# Mutations in a minibinder against an archaeal N-alpha-acetyltransferase

The target was an N-alpha-acetyltransferase from Archaea.

Target sequence: MGEKSFVIREFKPEDLDRVVYINRTCLPENYPPYFFMRHHLDYPKSFLVAEMNGEIVGYIMCRVEHGLSNFGYRLVKKGHIISIAVLPHARRRGIGKALMTRAMKALKEIYGVDEYYLEVRVSNIPAINLYKKLGYQMVKRLKGYYLDGEDAWLMARKA

Starting binder sequence: MKLRDMFPTDEDFAEFERLLREVKEHLENGGDPYEVPPEFRKKYPQFVPSMLRALVEAWDAEQ

Backbone model:
């Protein structure tokens, strides 16, 4: 039984249709193609894709924001993980963790963020567990955050 | 690719711009994107709060 490997690299414009497909397949929050291109143009170093057997199977898209810290009353630079998805057949191979780790490294080392944060469906236990293992903590519950009315957890970690 | 292309008519886009201007003002005054004006949230729920800063920035870049 052969082991499969994957590679993480920066998003390229020619990946757009594939990333849109992964987003629509994996997540109810379906971003227009325009949105992916804006994040690529503005924050390319933290917009990453995962390839397995020459095919893109996952992505992570981030941005940098200035605002109030999730850990105290002070203004900081924040890395915001906007969207992450891995196709079902490629899950449980460490791809989601690798996408997060590489994007967080870029956010800190290239963009100089002081902390990271994200929103996650309160029902998405596997994702919440991954983020806890990566050192994120729950900060607050955002009521009615998603289109279907589900709440989100705001989770954050110091960089 | 432009924000206008996401809407079927100029009238739909003009209404979007009217409501997005209120979101922009909220954010410029230091407002929490999780507390954005409810009319925008109600009419465009596909734009979850985490997207709003990027959306306003894209709109500004096109002005």
């Amino acid at each position: 039984m052969g082991e499969k490997s994957f590679v993480i690299r920066e998003f390229k414009p020619e990946d757009l249709d594939r990333v849109v497909y992964i987003n629509r397949t994996c997540l109810p929050e379906n971003y227009p193609p325009y949105f992916f291109m804006r994040h690529h143009l503005d924050y390319p170093k933290s917009f990453l894709v995962a390839e397995m057997n020459g095919e893109i199977v996952g992505y992570i898209m981030c941005r940098v924001e200035h605002g109030l810290s999730n850990f105290g009353y002070r203004l900081v630079k924040k890395g915001h993980i906007i969207s992450i998805a891995v196709l079902p057949h490629a899950r449980r191979r460490g791809i989601g963790k690798a996408l997060m780790t590489r994007a967080m490294k870029a956010l800190k080392e290239i963009y100089g963020v002081d902390e990271y944060y994200l929103e996650v469906r309160v029902s998405n236990i596997p994702a919440i567990n991954l983020y806890k293992k990566l050192g994120y903590q729950m900060v607050k519950r955002l009521k009615g955050y998603y289109l279907d009315g589900e709440d989100a957890w705001l989770m954050a970690r110091k960089a | 690719m432009k924000l206008r292309d996401m809407f079927p008519t100029d009238e739909d886009f003009a209404e979007f711009e009217r409501l997005l201007r209120e979101v922009k003002e909220h954010l410029e005054n230091g407002g929490d994107p999780y507390e954005v004006p409810p009319e925008f949230r109600k009419k465009y729920p596909q734009f979850v709060p985490s997207m709003l800063r990027a959306l306003v920035e894209a709109w500004d870049a096109e002005q």

All structures and outcomes were computed rather than measured, with each effect inferred by comparing predicted complexes.

## The N-terminal loop and helix 3

The modelled complex suggested that mutating binder methionine 6 to tyrosine left binding about the same as in the starting design. Met6 lay in a loop against target Pro32, and the aromatic ring kept that contact while also reaching target Tyr34. The added contact brought no evident benefit, so the starting design remained the running best.

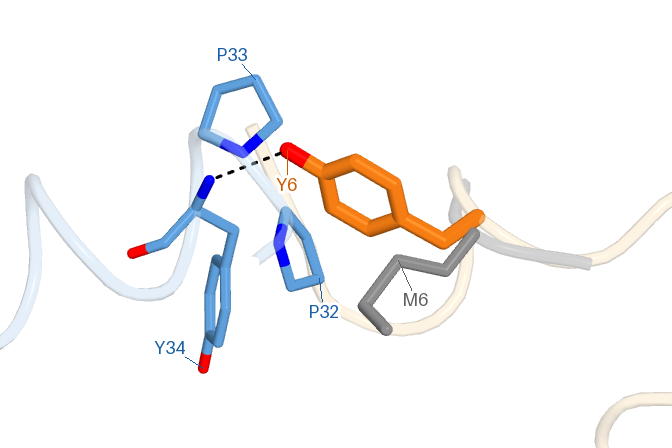
Methionine 6 to tyrosine, with the old side chain in gray, the new one in orange and target Pro32, Pro33 and Tyr34 in blue. The close-ups each come from a single predicted structure, whose polar contacts are dashed; the description keeps to bonds found in a majority of the models.

The variant with alanine 54 to glutamate was predicted to bind far more loosely than the running best. Ala54, in helix 3, had sat against target Phe35 and Arg63, and the variant could not be placed reliably on the target. Although glutamate can pair with arginine, a site fitted to a methyl group probably lacked room for a longer, charged side chain.

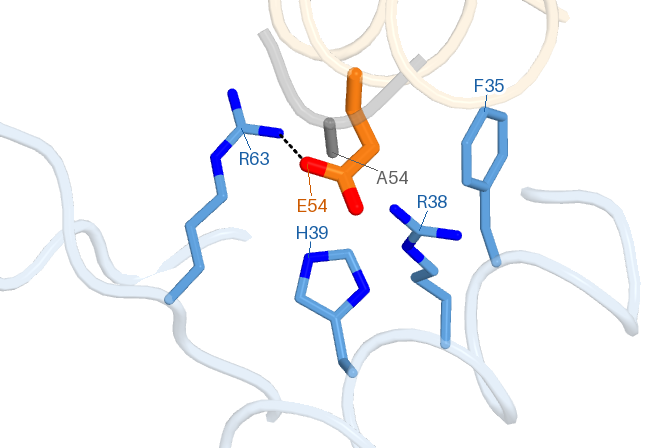
Alanine 54 to glutamate, beside target Phe35, Arg38, His39 and Arg63.

Modelled with the target, a variant combining leucine 3 to aspartate, serine 50 to aspartate, glutamate 57 to glutamine and alanine 58 to lysine appeared to be a much weaker binder. Leu3 and Ala58 had rested on target Tyr34, Ser50 had hydrogen-bonded to target Tyr145, and Glu57 had formed a salt bridge with target Arg63. No dependable binding mode emerged. New charges at uncharged sites and loss of the salt bridge were both plausible causes.

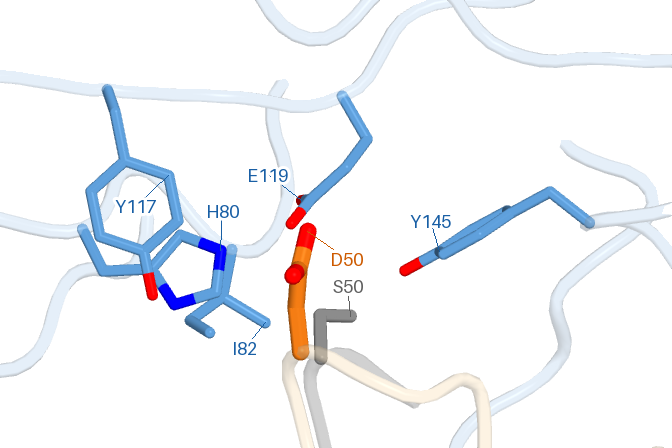
Serine 50 to aspartate, overlaid on the earlier pose near target His80, Ile82, Glu119 and Tyr145.

## The loop before helix 3 and its flanking contacts

Following mutation of glutamine 46 to lysine, the binder was predicted to bind more strongly. Neither residue made a persistent contact with the target from this loop position, so the contacts did not explain the gain. Lys46 was carried forward in the new running best.

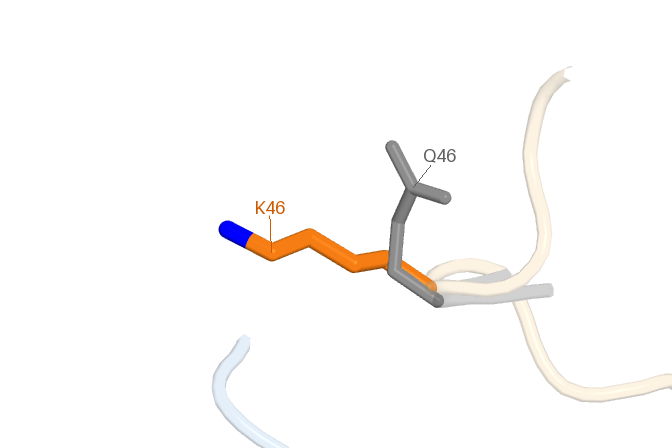
Glutamine 46 to lysine, with no target residue near enough to be drawn.

When methionine 1 to isoleucine, arginine 41 to histidine, alanine 58 to leucine and glutamate 62 to lysine were introduced together, predicted binding declined sharply. Met1 had covered target Pro33, Tyr34 and Met37, while Arg41, in helix 2, had hydrogen-bonded to the backbone of target Gly144 and Tyr145. Ala58 had touched target Tyr34 and Arg38, and Glu62 had hydrogen-bonded to that same tyrosine. The variant's position on the target was uncertain, and no single mutation could be blamed.

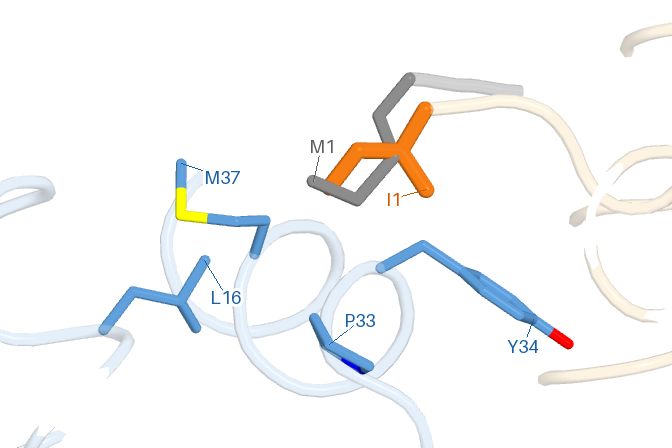
Methionine 1 to isoleucine, beside target Leu16, Pro33, Tyr34 and Met37.

The modelled complex indicated that valine 48 to leucine tightened binding relative to the running best. Val48, in the loop before helix 3, had touched only target Tyr145, whereas leucine also reached target Glu29 and Tyr146. The longer hydrophobic side chain probably filled the space between these target loops more completely. Leu48 joined Lys46 in the running best.

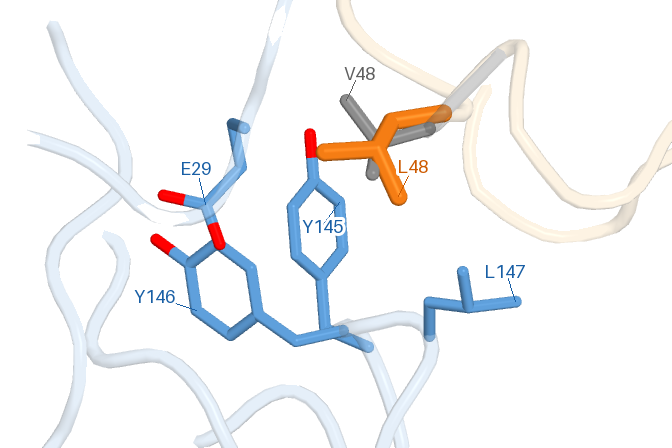
Valine 48 to leucine, among target Glu29, Tyr145, Tyr146 and Leu147.

A variant carrying tyrosine 34 to arginine, arginine 53 to glutamate, glutamate 57 to leucine and glutamate 62 to methionine was expected to bind far more loosely than the running best. The binder's own Tyr34, a loop residue, had hydrogen-bonded to target Glu119 and nestled against target Leu142, Tyr145 and Leu154. Arg53 and Glu57 had formed salt bridges with target Glu65 and Arg63, respectively, and Glu62 had bonded to target Tyr34. No reliable complex was obtained, perhaps because the mutations together removed complementary polar groups and put a negative charge near target Glu65.

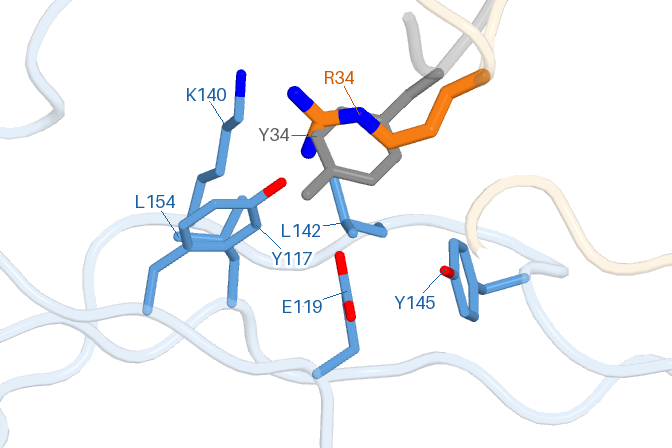
Binder tyrosine 34 to arginine, near target Glu119, Leu142, Tyr145 and Leu154.

## The surface around target Tyr34

The leucine 3 to tyrosine variant, modelled in complex, seemed a much weaker binder. Both side chains lay against target Tyr34, so the contacts alone did not account for the loss. The bulkier, more rigid ring may have fitted this loop position less well than leucine.

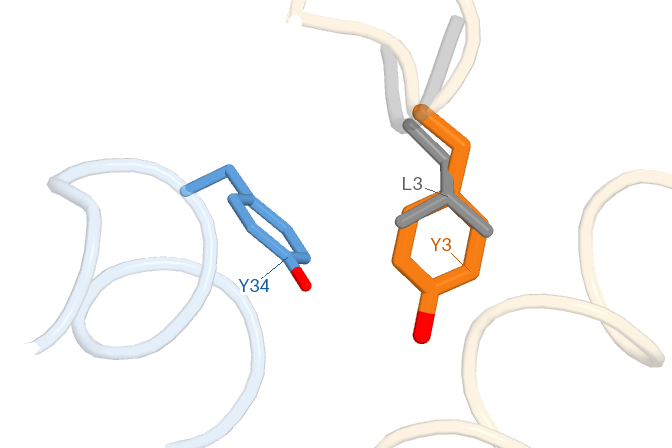
Leucine 3 to tyrosine, beside target Tyr34.

After the mutations leucine 3 to arginine, tyrosine 34 to methionine, methionine 51 to isoleucine and alanine 58 to aspartate, the binder was predicted to bind far more weakly. Leu3 and Ala58 had offered nonpolar surface to target Tyr34, and Met51, in helix 3, had done so to target Tyr31 and Phe35. The variant had no well-defined placement. It introduced charges at nonpolar contacts and lacked the hydroxyl that had bonded to target Glu119, but these effects could not be separated.

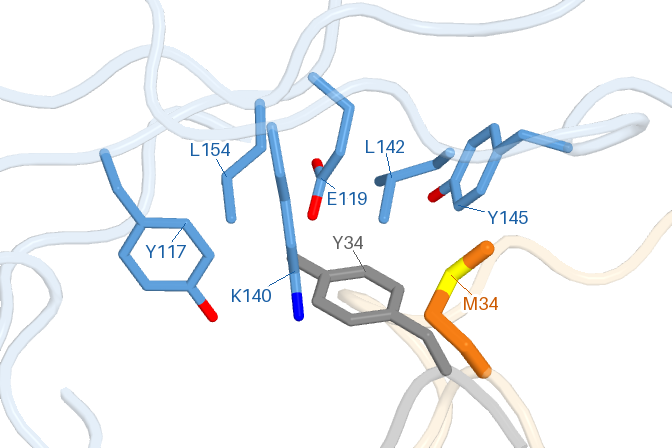
Binder tyrosine 34 to methionine, overlaid on the earlier pose near target Glu119, Leu142, Tyr145 and Leu154.

When alanine 58 to leucine was introduced alone, computed binding declined. Alanine had contacted target Tyr34 and Arg38, while leucine retained only the tyrosine. As at position 54, this face of helix 3 appeared to suit a small side chain, and Ala58 was kept.

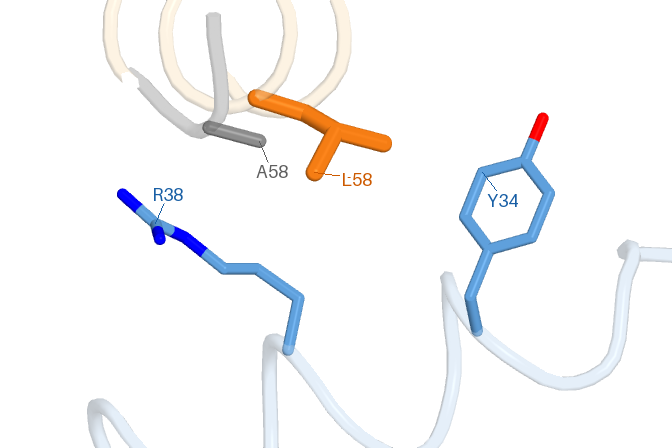
Alanine 58 to leucine, beside target Tyr34 and Arg38.

## The target loop around Gly144 and Tyr145

The model suggested that arginine 41 to phenylalanine greatly loosened binding. In the running best, Arg41 hydrogen-bonded to the backbone of target Gly144. A phenyl ring cannot donate such a bond, which may explain why the variant found no convincing position on the target.

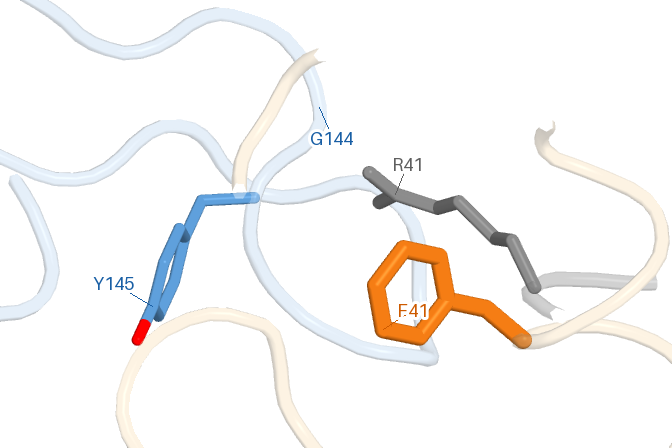
Arginine 41 to phenylalanine, overlaid on the earlier pose beside target Gly144 and Tyr145.

With arginine 41 to tyrosine, the binder was predicted to be far looser than the running best. Its placement was again unreliable. Tyrosine can donate a hydrogen bond, but it apparently could not replace the reach, flexibility or charge that arginine brought to the backbone of target Gly144.

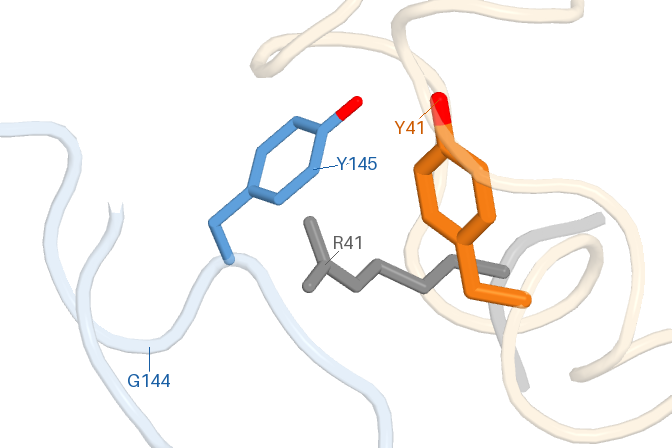
Arginine 41 to tyrosine, overlaid on the earlier pose beside target Gly144 and Tyr145.

A variant with leucine 3 to lysine, arginine 41 to lysine, serine 50 to lysine and arginine 53 to histidine appeared much weaker when modelled with the target. Lys3, Lys41 and His53 made no lasting contacts, giving up those with target Tyr34, Gly144 and Glu65, respectively. Lys50 only grazed target Tyr145, to which serine had bonded through its backbone and side chain. The unchanged binder residues Met1, Met6 and Glu62 also lost contacts, suggesting that the disruption spread across the interface.

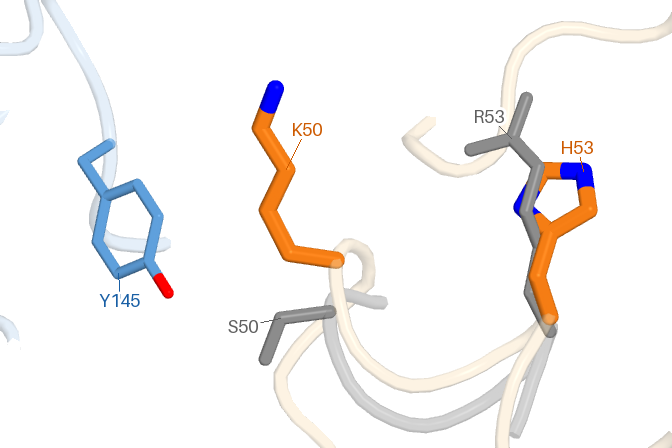
Serine 50 to lysine and arginine 53 to histidine, shown with target Tyr145 and the old binder overlaid on the new pose.

Following tyrosine 34 to isoleucine, proline 49 to tyrosine, serine 50 to tyrosine and arginine 53 to glutamate, computed binding was far weaker. Binder Tyr34, Pro49 and Ser50 had all engaged target Tyr145, and Arg53 had paired with target Glu65. No trustworthy arrangement was found, plausibly because the surface around target Tyr145 was reshaped at the same time as a complementary charge was reversed.

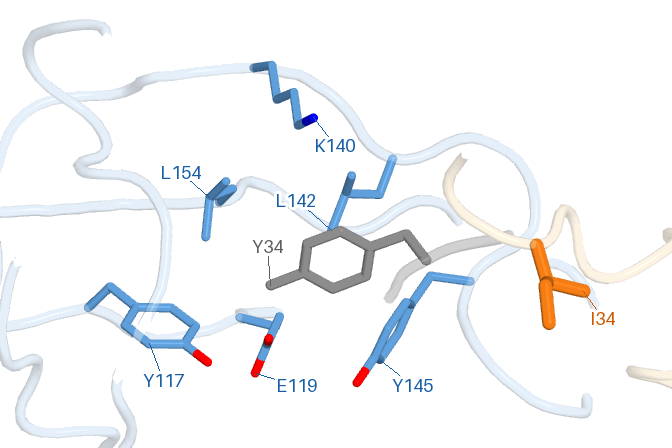
Binder tyrosine 34 to isoleucine, overlaid on the earlier pose near target Glu119, Leu142, Tyr145 and Leu154.

When serine 50 to histidine was introduced, predicted binding held about steady. At the start of helix 3, histidine preserved the hydrogen bonding to target Tyr145, added a bond to target Tyr31, and lay against both rings and target Ile82. However, binder Leu48 lost contact with target Glu29, and Arg53 lost its salt bridge to target Glu65. Gains and losses may have cancelled, and the mutation was not retained.

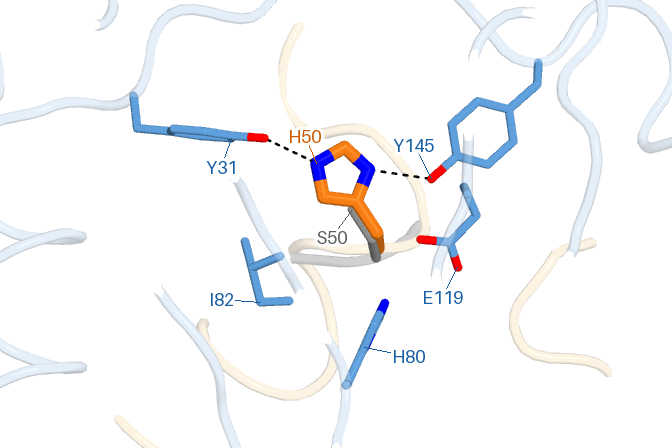
Serine 50 to histidine, among target Tyr31, His80, Ile82, Glu119 and Tyr145.

## The binder's termini

The modelled complex suggested that lysine 2 to tryptophan made little difference to binding. Both residues only brushed target Tyr34 from the N-terminal loop, so the large ring apparently found little surface to cover. Lys2 was kept.

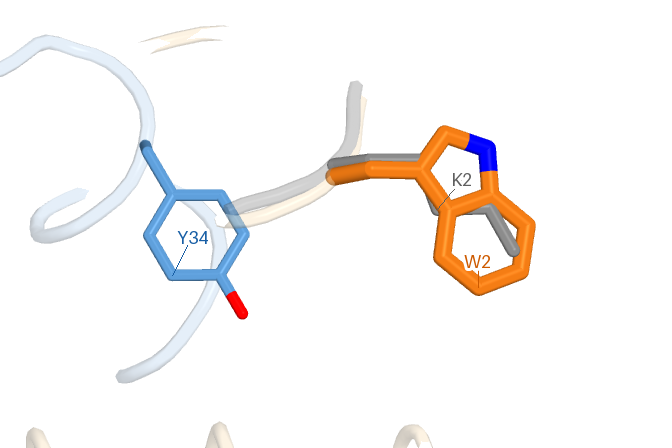
Lysine 2 to tryptophan, near target Tyr34.

The glutamate 62 to leucine variant was predicted to be looser than the running best. Glu62, near the end of helix 3, had hydrogen-bonded to target Tyr34, whereas leucine made no stable contact. Loss of the carboxylate as a partner for the tyrosine was the likely cause.

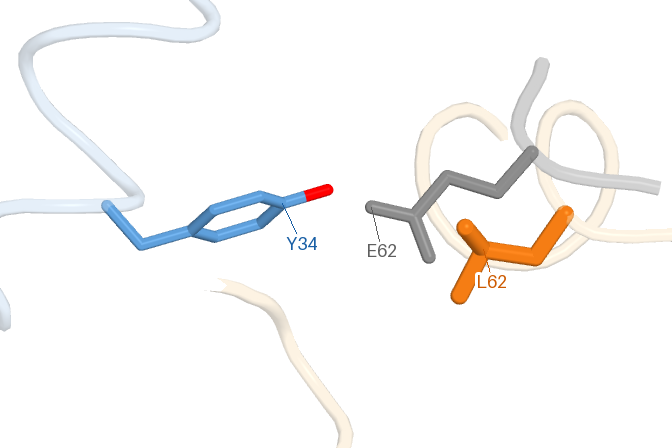
Glutamate 62 to leucine, near target Tyr34.

## The start of helix 3 and its surroundings

Modelled in complex, the variant with proline 8 to glutamate, valine 36 to proline, phenylalanine 47 to isoleucine and serine 50 to glycine appeared to be a stronger binder. Loop positions 8, 36 and 47 had no sustained target contact before or after. Gly50 gave up the side-chain hydrogen bond to target Tyr145 but kept the backbone one. Elsewhere, Met51 gained contact with target Ile82, and Arg53 lost its salt bridge to target Glu65. Closer seating of helix 3 or altered loop conformations could have contributed, but no mutation was tested alone. All four were carried forward.

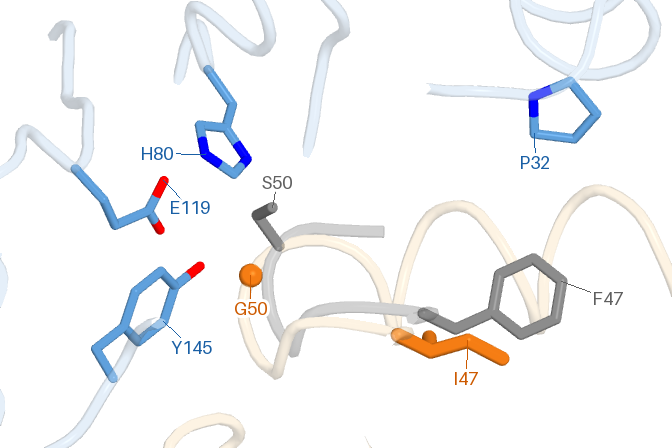
Serine 50 to glycine and phenylalanine 47 to isoleucine, near target Pro32, His80, Glu119 and Tyr145.

After arginine 41 to methionine, leucine 48 to phenylalanine, methionine 51 to histidine and glutamate 57 to arginine, the binder was predicted to bind far more weakly. It also sat differently on the target, and Met41 lost arginine's hold on the target backbone. Phe48 left the leucine's site for target Phe35, Arg63, His80 and Ile82, while His51 met target Tyr117, Glu119 and Tyr145. Arg57 bonded to the backbone of target Lys143 and Gly144, whereas glutamate had paired with target Arg63 and Tyr43. These new contacts apparently did not compensate for the original arrangement.

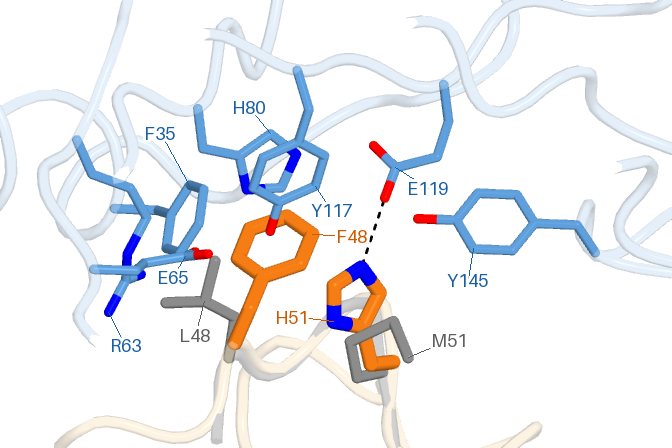
Leucine 48 to phenylalanine and methionine 51 to histidine, near target Phe35, Arg63, Glu119 and Tyr145, with the old binder overlaid on the new pose.

## The interface as a whole

The best design overall carried proline 8 to glutamate, valine 36 to proline, glutamine 46 to lysine, phenylalanine 47 to isoleucine, valine 48 to leucine and serine 50 to glycine. It was predicted to bind far more strongly than the starting design, and its interface was modelled with confidence.

Final binder sequence: MKLRDMFETDEDFAEFERLLREVKEHLENGGDPYEPPPEFRKKYPKILPGMLRALVEAWDAEQ

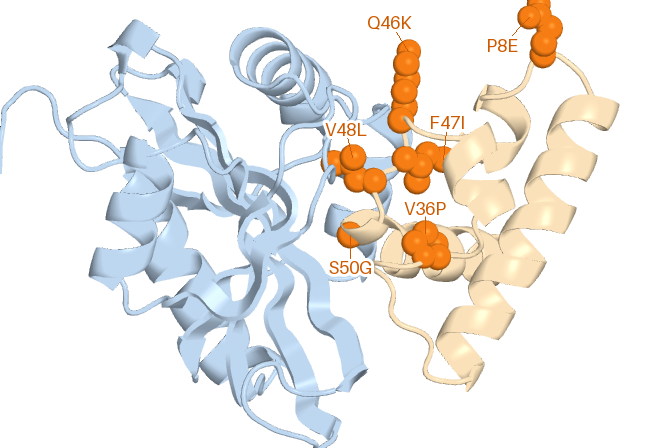
The whole final complex, with the target in pale blue, the binder in pale orange and side chains that differ from the start as orange spheres.

The predictions favored a binder that surrounded target Tyr145 and held its loop. This involved tyrosine at binder position 34 for packing and a hydrogen bond to target Glu119, arginine at 41 for the target backbone, leucine at 48 for hydrophobic reach, and proline at 49. At position 50, serine, histidine and glycine all preserved the backbone bond to target Tyr145, and the serine hydroxyl appeared dispensable. Lysine was favored at 46 for unclear reasons, although it touched target Leu147 in the final complex.

Across target Tyr31 to Phe35, the favored design presented flexible nonpolar side chains at binder positions 1, 3, 6, 51 and 55, with alanines close by at 54 and 58 and a hydrogen-bonding glutamate at 62. Binder Asp32 and Glu57 complemented target Lys140 and Arg63, though neither was tested alone. The predictions argued against aromatic replacements for Arg41, tyrosine at 3, glutamate at 54, and leucine at 58 or 62. Charges at nonpolar contacts such as 3 and 58 also looked best avoided, although that evidence came only from combined mutations.